Researcher: The starting design is a 112-residue nanobody: EVQLVESGGGLVQAGGSLRLSCVASGIILRYNGLAWYRQPPGNERDWVATIFADDTTYADSVKGRFTVSRDNAKNTLYLQMNSLEPEDTATYYCWDNKRNIWGQGTLVTVSS
Its target is a YCII-related domain-containing protein from Deminuibacter soli: MGQFGCNLQVKSAIMFLLELTYKVSQAEVDERMPAHAAYLNASHDRGEVIFAGYKSPRTGGLIVANFNDKTAVECFVHKDPFYLGHVADYRIVEFSPQLGKELFGAAVQA

Structure prediction before any mutation:
């Protein structure tokens, strides 16, 4: 299946929806946001995070990610500055994309 | 290519005002979370203010004195700085959350 750690390199039909819910004030979130953004952008560049955005209202965020298994996505979550800094709670939902799967082709092949 | 370019910095006396601008190219800022940070001489970069959609947030040290805003027609982020203090002396950077992109910075020096 997957490789050891957070650097797994496997084509997968499984994806993950990650919901973040902020635990701190909006000011504290904004203070720490660049570290979180850098973490997400690096993961996006590796083809792991496919897309991400904010809930409306901005009480948290959503991430759609390509990881091989739950261990890999948990490793990703546990290294996020927002997790480490207790800025947000994560909820992880595994799903198999169906309708619209072709939109993820290039990203999930990375 | 995505670029953020700050301008409007300079030397100003305590109590004075400046307006900083950050013009974006290669992206449309309208939908992005945007922020100002500053780096005082010899210190780490500090958060100043964020605008996300219609929501604004400010660091306690600038609340009531600084106002962040966006002109979507000009693809430009602004920071209006009033009642400036010597402690506001820093290089000010704009930042785009979506792409995690920083501008080059504009120096603000507040003299007593």
């Amino acid at each position: 299946m997957g490789q050891f750690g957070c650097n797994l390199q496997v084509k997968s039909a499984i994806m993950f929806l990650l919901e973040l819910t902020y635990k701190v004030s909006q000011a504290e979130v904004d203070e720490r946001m660049p570290a979180h953004a850098a973490y997400l952008n690096a993961s996006h560049d590796r083809g792991e995070v496919i897309f991400a955005g904010y809930k409306s209202p901005r009480t948290g965020g959503l991430i759609v990610a390509n990881f091989n298994d739950k261990t890999a996505v948990e490793c990703f979550v546990h290294k996020d500055p927002f997790y480490l800094g207790h800025v947000a709670d994560y909820r992880i939902v595994e799903f198999s994309p169906q309708l619209g799967k072709e939109l993820f082709g290039a990203a999930v092949q990375a | 290519e995505v670029q953020l370019v700050e301008s409007g910095g300079g030397l100003v006396q305590a109590g004075g005002s400046l307006r900083l601008s950050c013009v974006a190219s290669g992206i449309i800022l309208r939908y992005n979370g945007l922020a100002w940070y500053r780096q005082p001489p010899g210190n780490e970069r500090d958060w100043v203010a964020t605008i996300f959609a219609d929501d604004t947030t400010y660091a306690d040290s600038v609340k009531g004195r600084f106002t962040v805003s966006r002109d979507n027609a000009k693809n430009t982020l602004y920071l209006q700085m009033n009642s400036l203090e010597p402690e506001d002396t820093a290089t000010y950077y704009c930042w785009d959350n979506k792409r995690n992109i920083w501008g080059q910075g504009t120096l603000v020096t507040v003299s007593s």
How does it sit?

Modeller: Mostly against a helical stretch. Numbering each chain sequentially, binder framework residues Y37, W47 and W102 cover target A27, D30, E31 and P34, with Y37 hydrogen-bonding to the D30 backbone. CDR2 reaches target Q26, D30, Y54 and R58, while CDR3 meets target M33, P34, A37, A38 and Y54. All structures and binding outcomes here are computed, not measured.

Researcher: Binder F52 in CDR2 rests on target Y54 and R58, and N97 in CDR3 hydrogen-bonds to that tyrosine. What do F52P and N97H do to engagement?

Modeller: Probably much weaker engagement, with no reliable placement. Proline may distort CDR2, or histidine may miss the hydrogen bond.

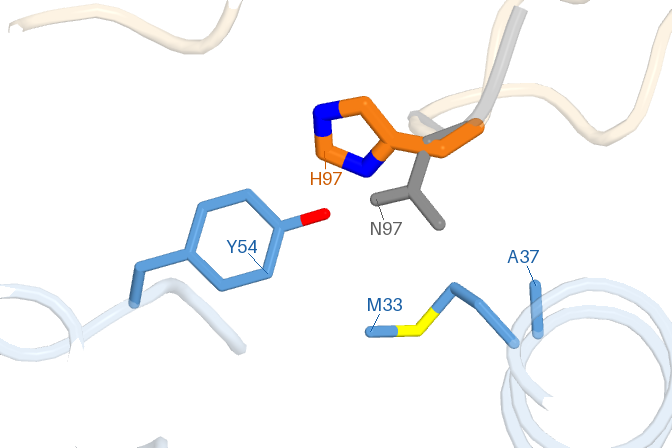
N97H near target M33, A37 and Y54, with the old side chain gray, the new orange and target residues blue. Throughout, dashed lines are the polar contacts of just the one model drawn; the text counts only contacts that most of the models share.

Researcher: Does F52E alone, replacing that ring with an acid, improve affinity?

Modeller: No, predicted affinity is poorer. The glutamate keeps target Y54 but loses R58, although binder W47 gains a backbone hydrogen bond to target E31. This site seems to value nonpolar surface over an opposite charge.

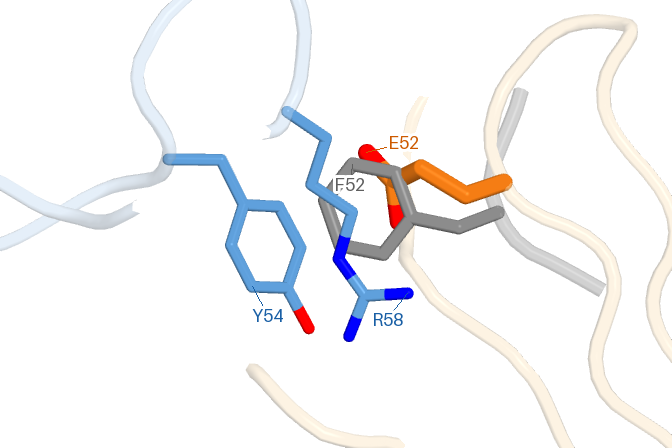
F52E with target Y54 and R58.

Researcher: Binder T50 touches target D30, K98 grazes target N41, and N100 lies on target A37 and A38. Is T50A, K98R, N100L stronger or weaker?

Modeller: Much weaker in prediction, with no convincing complex. The lost hydroxyl or crowding by leucine could be responsible.

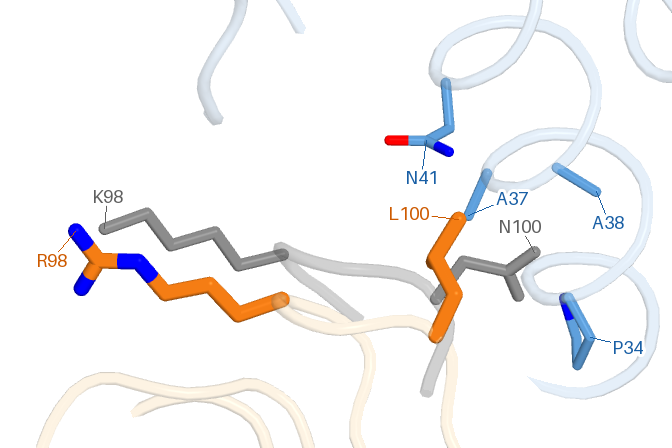
N100L and K98R with target P34, A37, A38 and N41.

Researcher: In CDR3, W95 covers target M33, P34 and A37, while R99 brushes target N41. Should W95I with R99L go into affinity maturation?

Modeller: No, it seems to undermine binding badly, leaving no dependable pose. Isoleucine probably cannot cover that nonpolar patch as tryptophan does.

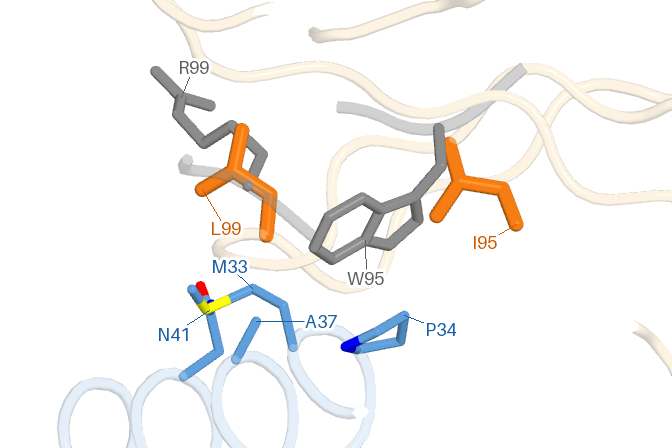
W95I and R99L, overlaid on the parent pose, with target M33, P34, A37 and N41.

Researcher: Are W95F and N100I, over that patch and the target alanines, an improvement?

Modeller: No, a large predicted regression, and the placement is uncertain. The smaller ring may be insufficient, or branched isoleucine may crowd the helix.

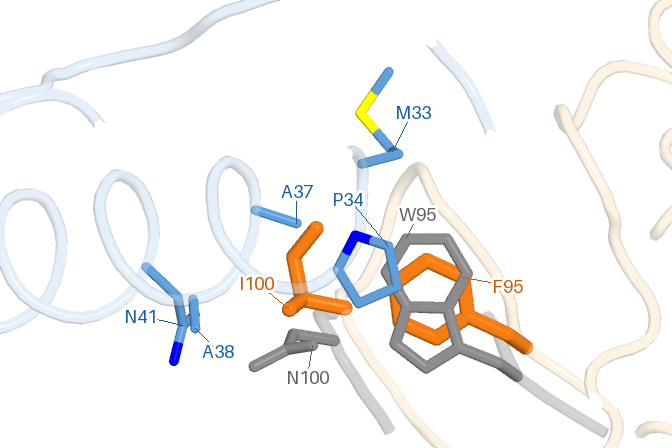
N100I and W95F with target M33, P34, A37, A38 and N41.

Researcher: Binder T57 touches target Q26 and hydrogen-bonds to target D30. What follows from T57Y, plus R99H and N100Y along the helix?

Modeller: Probably far weaker engagement. No trustworthy pose emerges, perhaps because the tyrosines need more room than either site offers.

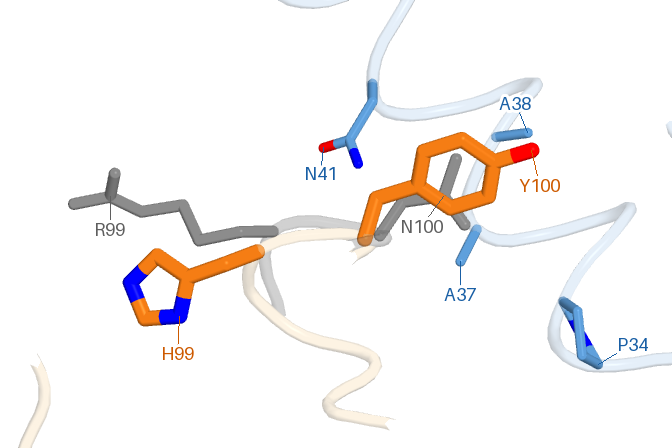
N100Y and R99H with target P34, A37, A38 and N41.

Researcher: Do T50V, F52I and K98R, beside target D30, Y54 and N41 respectively, give better affinity?

Modeller: No, far poorer predicted affinity, without a settled pose. Valine has threonine's shape but no hydroxyl to offer the aspartate, which is one possible cause.

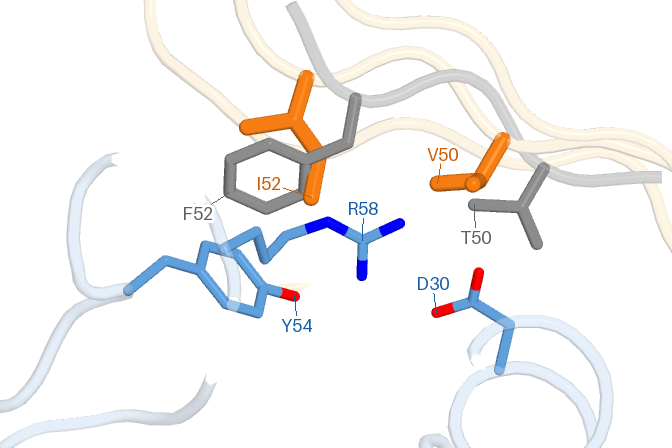
F52I and T50V with target D30, Y54 and R58.

Researcher: F52Y adds a hydroxyl by target Y54 and R58, and T57S trims the residue bonded to target D30. Stronger or weaker?

Modeller: Neither, about on par in prediction. Tyrosine keeps target Y54, serine only skims the surface, and binder T50 loses target D30. Binder W47 gains the backbone bond to target E31, but binder D46 nears that like charge. Gains and losses may cancel.

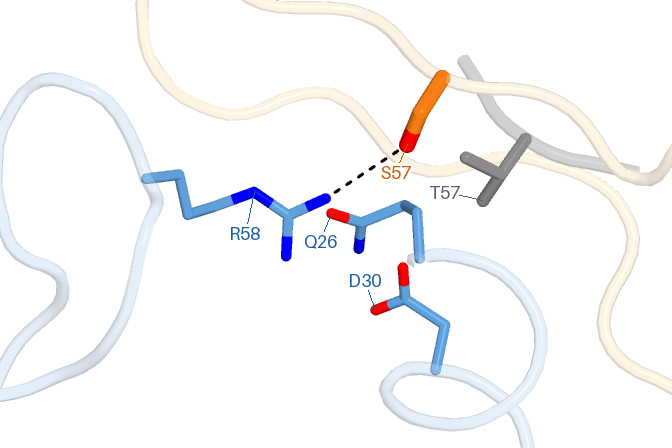
T57S with target Q26, D30 and R58.

Researcher: Should T50L and T57D, replacing both threonines against target D30, go forward?

Modeller: No, they are expected to damage binding severely, and no credible pose remains. An acid beside an acid plausibly repels, and leucine cannot hydrogen-bond through its side chain.

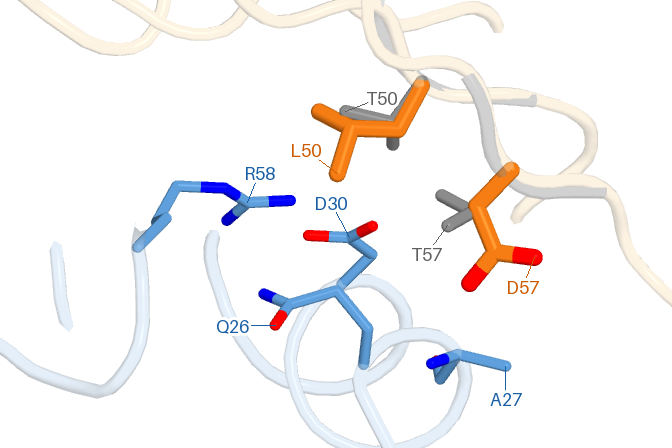
T57D and T50L, overlaid on the parent pose, with target Q26, A27, D30 and R58.

Researcher: Is F52D, at target Y54 and R58, with R99Q, by target N41, an improvement?

Modeller: No, a large predicted regression with no reliable docking. It echoes F52E, suggesting that acids suit this site poorly, though R99Q may contribute.

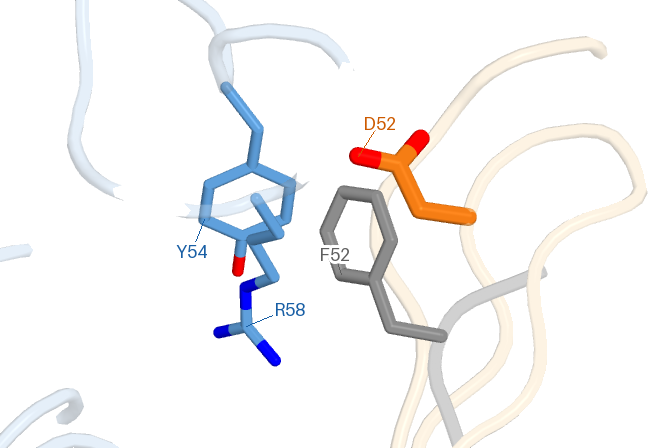
F52D with target Y54 and R58.

Researcher: What about F52L and N97D, both at target Y54, with N100A over the target alanines?

Modeller: Probably stronger engagement, so this becomes the parent sequence. Leucine keeps target Y54, aspartate both bonds to it and lies against it, and alanine retains target A37 and A38. Binder W47 and K98 gain backbone hydrogen bonds to target E31 and N41, though binder D46 approaches E31 and the CDR2 threonines loosen. A smaller residue 100 may let CDR3 settle closer, but no replacement is isolated.

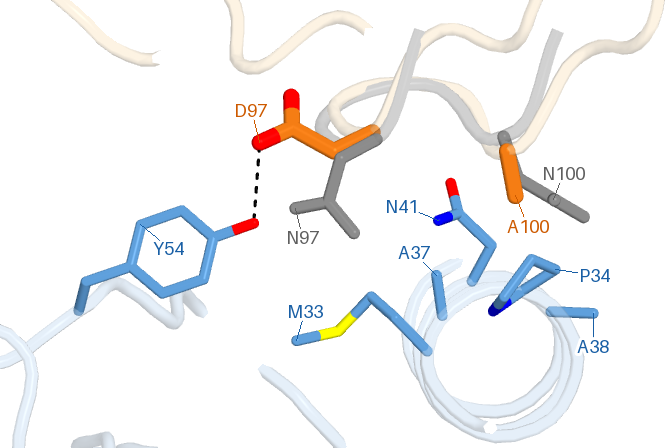
N97D and N100A with target M33, P34, A37, A38, N41 and Y54.

Researcher: Does L52F, restoring the ring at target Y54, with A100K at the alanines, improve affinity?

Modeller: No, predicted affinity falls sharply and the pose becomes unreliable. The starting design accommodates phenylalanine, so the long, charged lysine is the likelier problem.

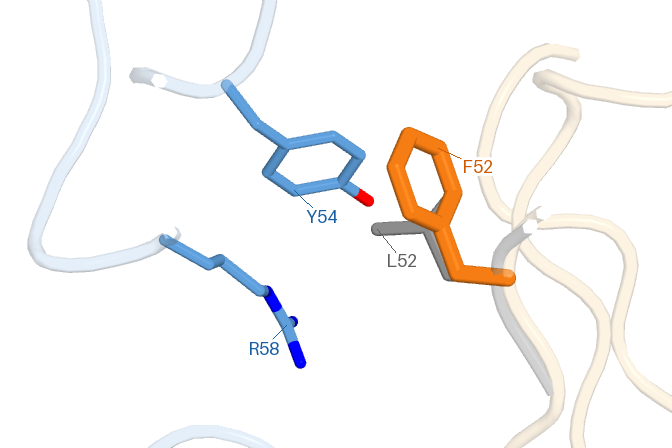
L52F, overlaid on the parent pose, with target Y54 and R58.

Researcher: Binder T57 now just grazes target D30, while D97 bonds to target Y54. Is T57S with D97S stronger or weaker?

Modeller: Stronger in prediction, making it the parent sequence. S57 still grazes target D30, and S97 only brushes target A37, N41 and Y54. These contacts do not explain the gain.

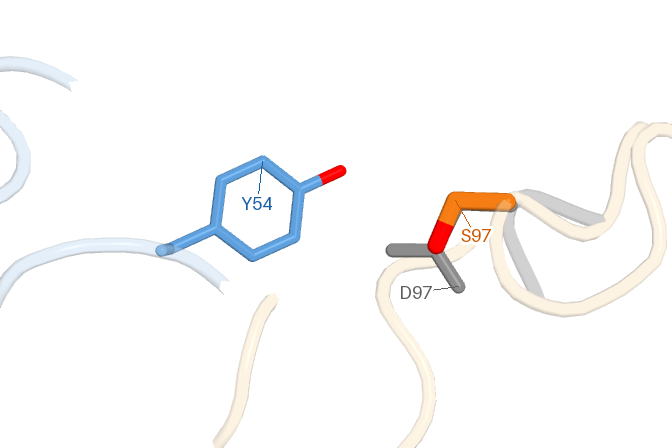
D97S with target Y54.

Researcher: Here L52 meets target Y54 and R58, S57 skims target D30, and A100 covers the alanines. Should L52F, S57T and A100G go forward?

Modeller: No, they seem to weaken binding greatly. Phenylalanine keeps both partners and threonine touches only lightly, but glycine loses target A37 and A38. The missing methyl group may matter most.

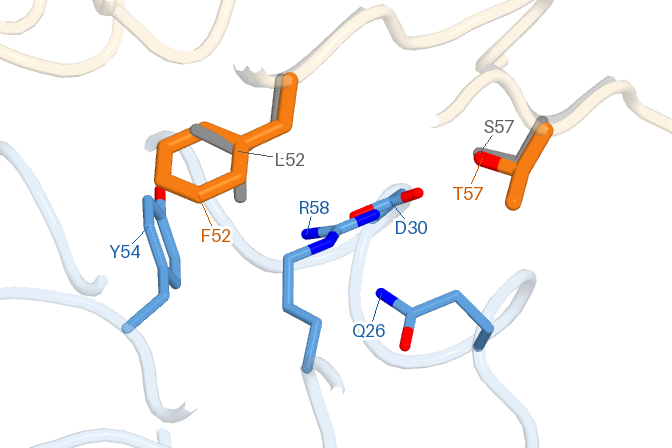
L52F and S57T with target Q26, D30, Y54 and R58.

Researcher: T50 now hydrogen-bonds to target D30, S97 brushes target Y54, and R99 grazes target N41. Are T50S, S97G and R99Y an improvement?

Modeller: No, a large predicted regression. The pose moves, serine loses the bond to target D30, glycine leaves target Y54, and tyrosine only grazes target N41. Both smaller residues may give up useful anchoring.

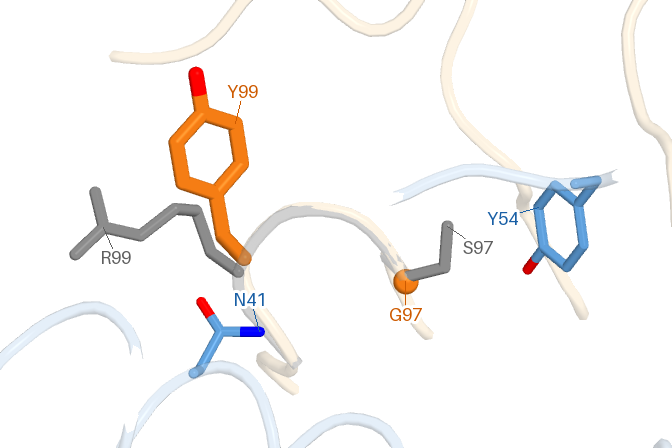
S97G and R99Y with target N41 and Y54.

Researcher: Binder G33, in CDR1, hardly reaches target Y54. What does G33L do?

Modeller: Probably stronger engagement, and it becomes the parent sequence. Leucine lies against target Y54 and R58, apparently filling space that glycine leaves empty. As a lone replacement, it earns the credit.

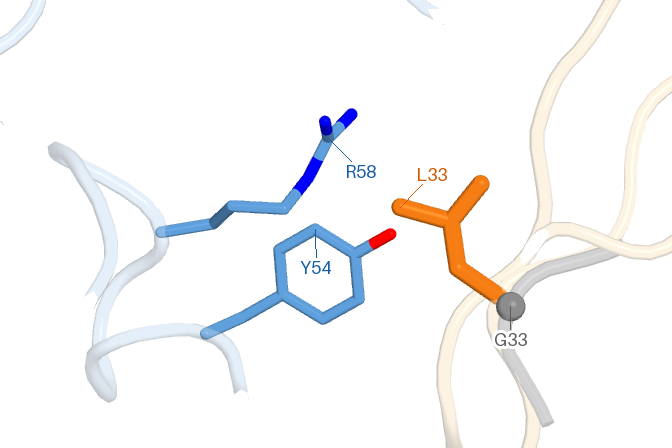
G33L with target Y54 and R58.

Researcher: In this parent, S97 hydrogen-bonds to target Y54. Does S97D give better affinity?

Modeller: No, about equal predicted affinity, so serine stays. Aspartate keeps the bond and adds contact with the tyrosine, while binder A100 reaches target N41. Either small polar residue seems sufficient.

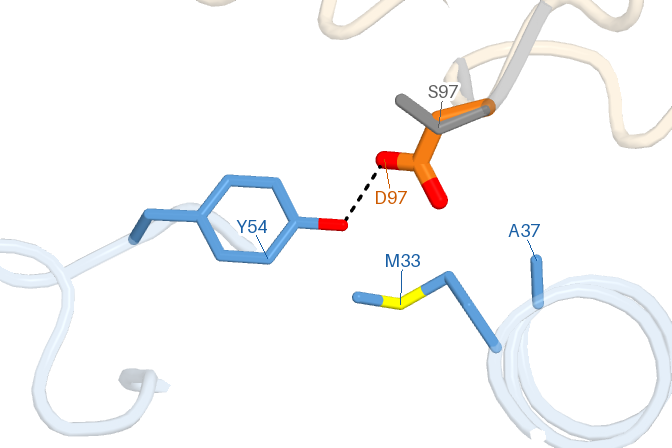
S97D with target M33, A37 and Y54.

Researcher: L33 covers target Y54 and R58, T50 bonds to target D30, and S57 skims the nearby surface. Is L33I, T50N, S57P stronger or weaker?

Modeller: Much weaker in prediction. Asparagine keeps the bond, but isoleucine loses target R58, proline makes no lasting contact, and binder L52 leaves target Y54. Altered branching or a stiffened CDR2 may disturb that cluster.

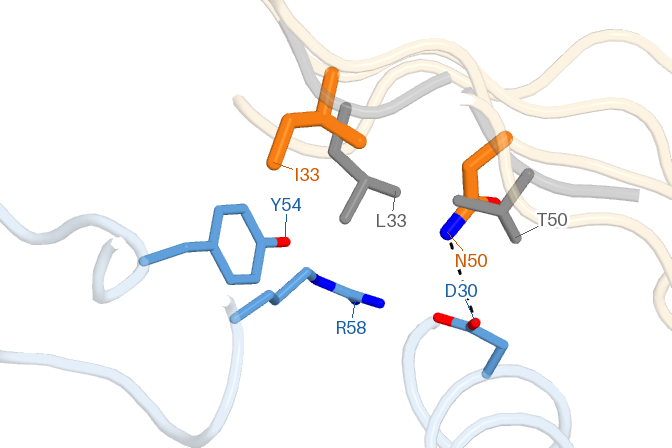
L33I and T50N with target D30, Y54 and R58.

Researcher: Which design is best overall?

Modeller: The one carrying G33L, F52L, T57S, N97S and N100A, which has a confidently modelled interface and far better predicted binding than the start: EVQLVESGGGLVQAGGSLRLSCVASGIILRYNLLAWYRQPPGNERDWVATILADDTSYADSVKGRFTVSRDNAKNTLYLQMNSLEPEDTATYYCWDSKRAIWGQGTLVTVSS

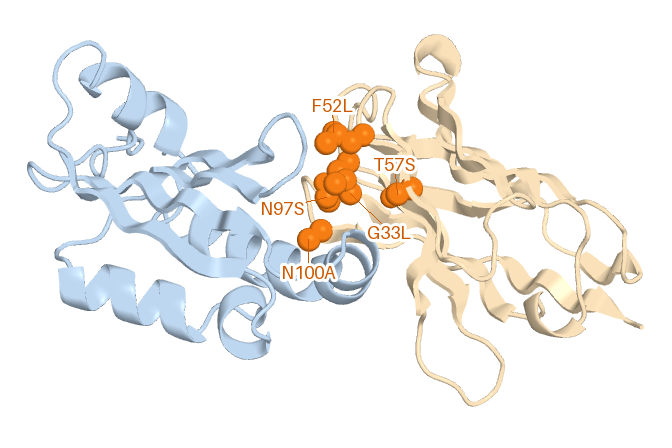
The whole final complex, with the target pale blue, the binder pale orange and side chains that differ from the start as orange spheres.

Researcher: What does this target want from a binder?

Modeller: The predictions favor aromatic cover for its helix, from binder Y37, W47, W95 and W102. Around target Y54 and R58 they favor nonpolar bulk, with leucines at binder 33 and 52, and serine or aspartate at 97 to hydrogen-bond to the tyrosine. Near target D30 they favor threonine at binder 50 and a small hydroxyl residue at 57. Alanine at binder 100 suits target A37 and A38.

They disfavor an acid at binder 52. They also argue against shrinking W95, replacing T50, proline in CDR2, and glycine or large side chains at 100, though those warnings come from combined replacements and are less certain.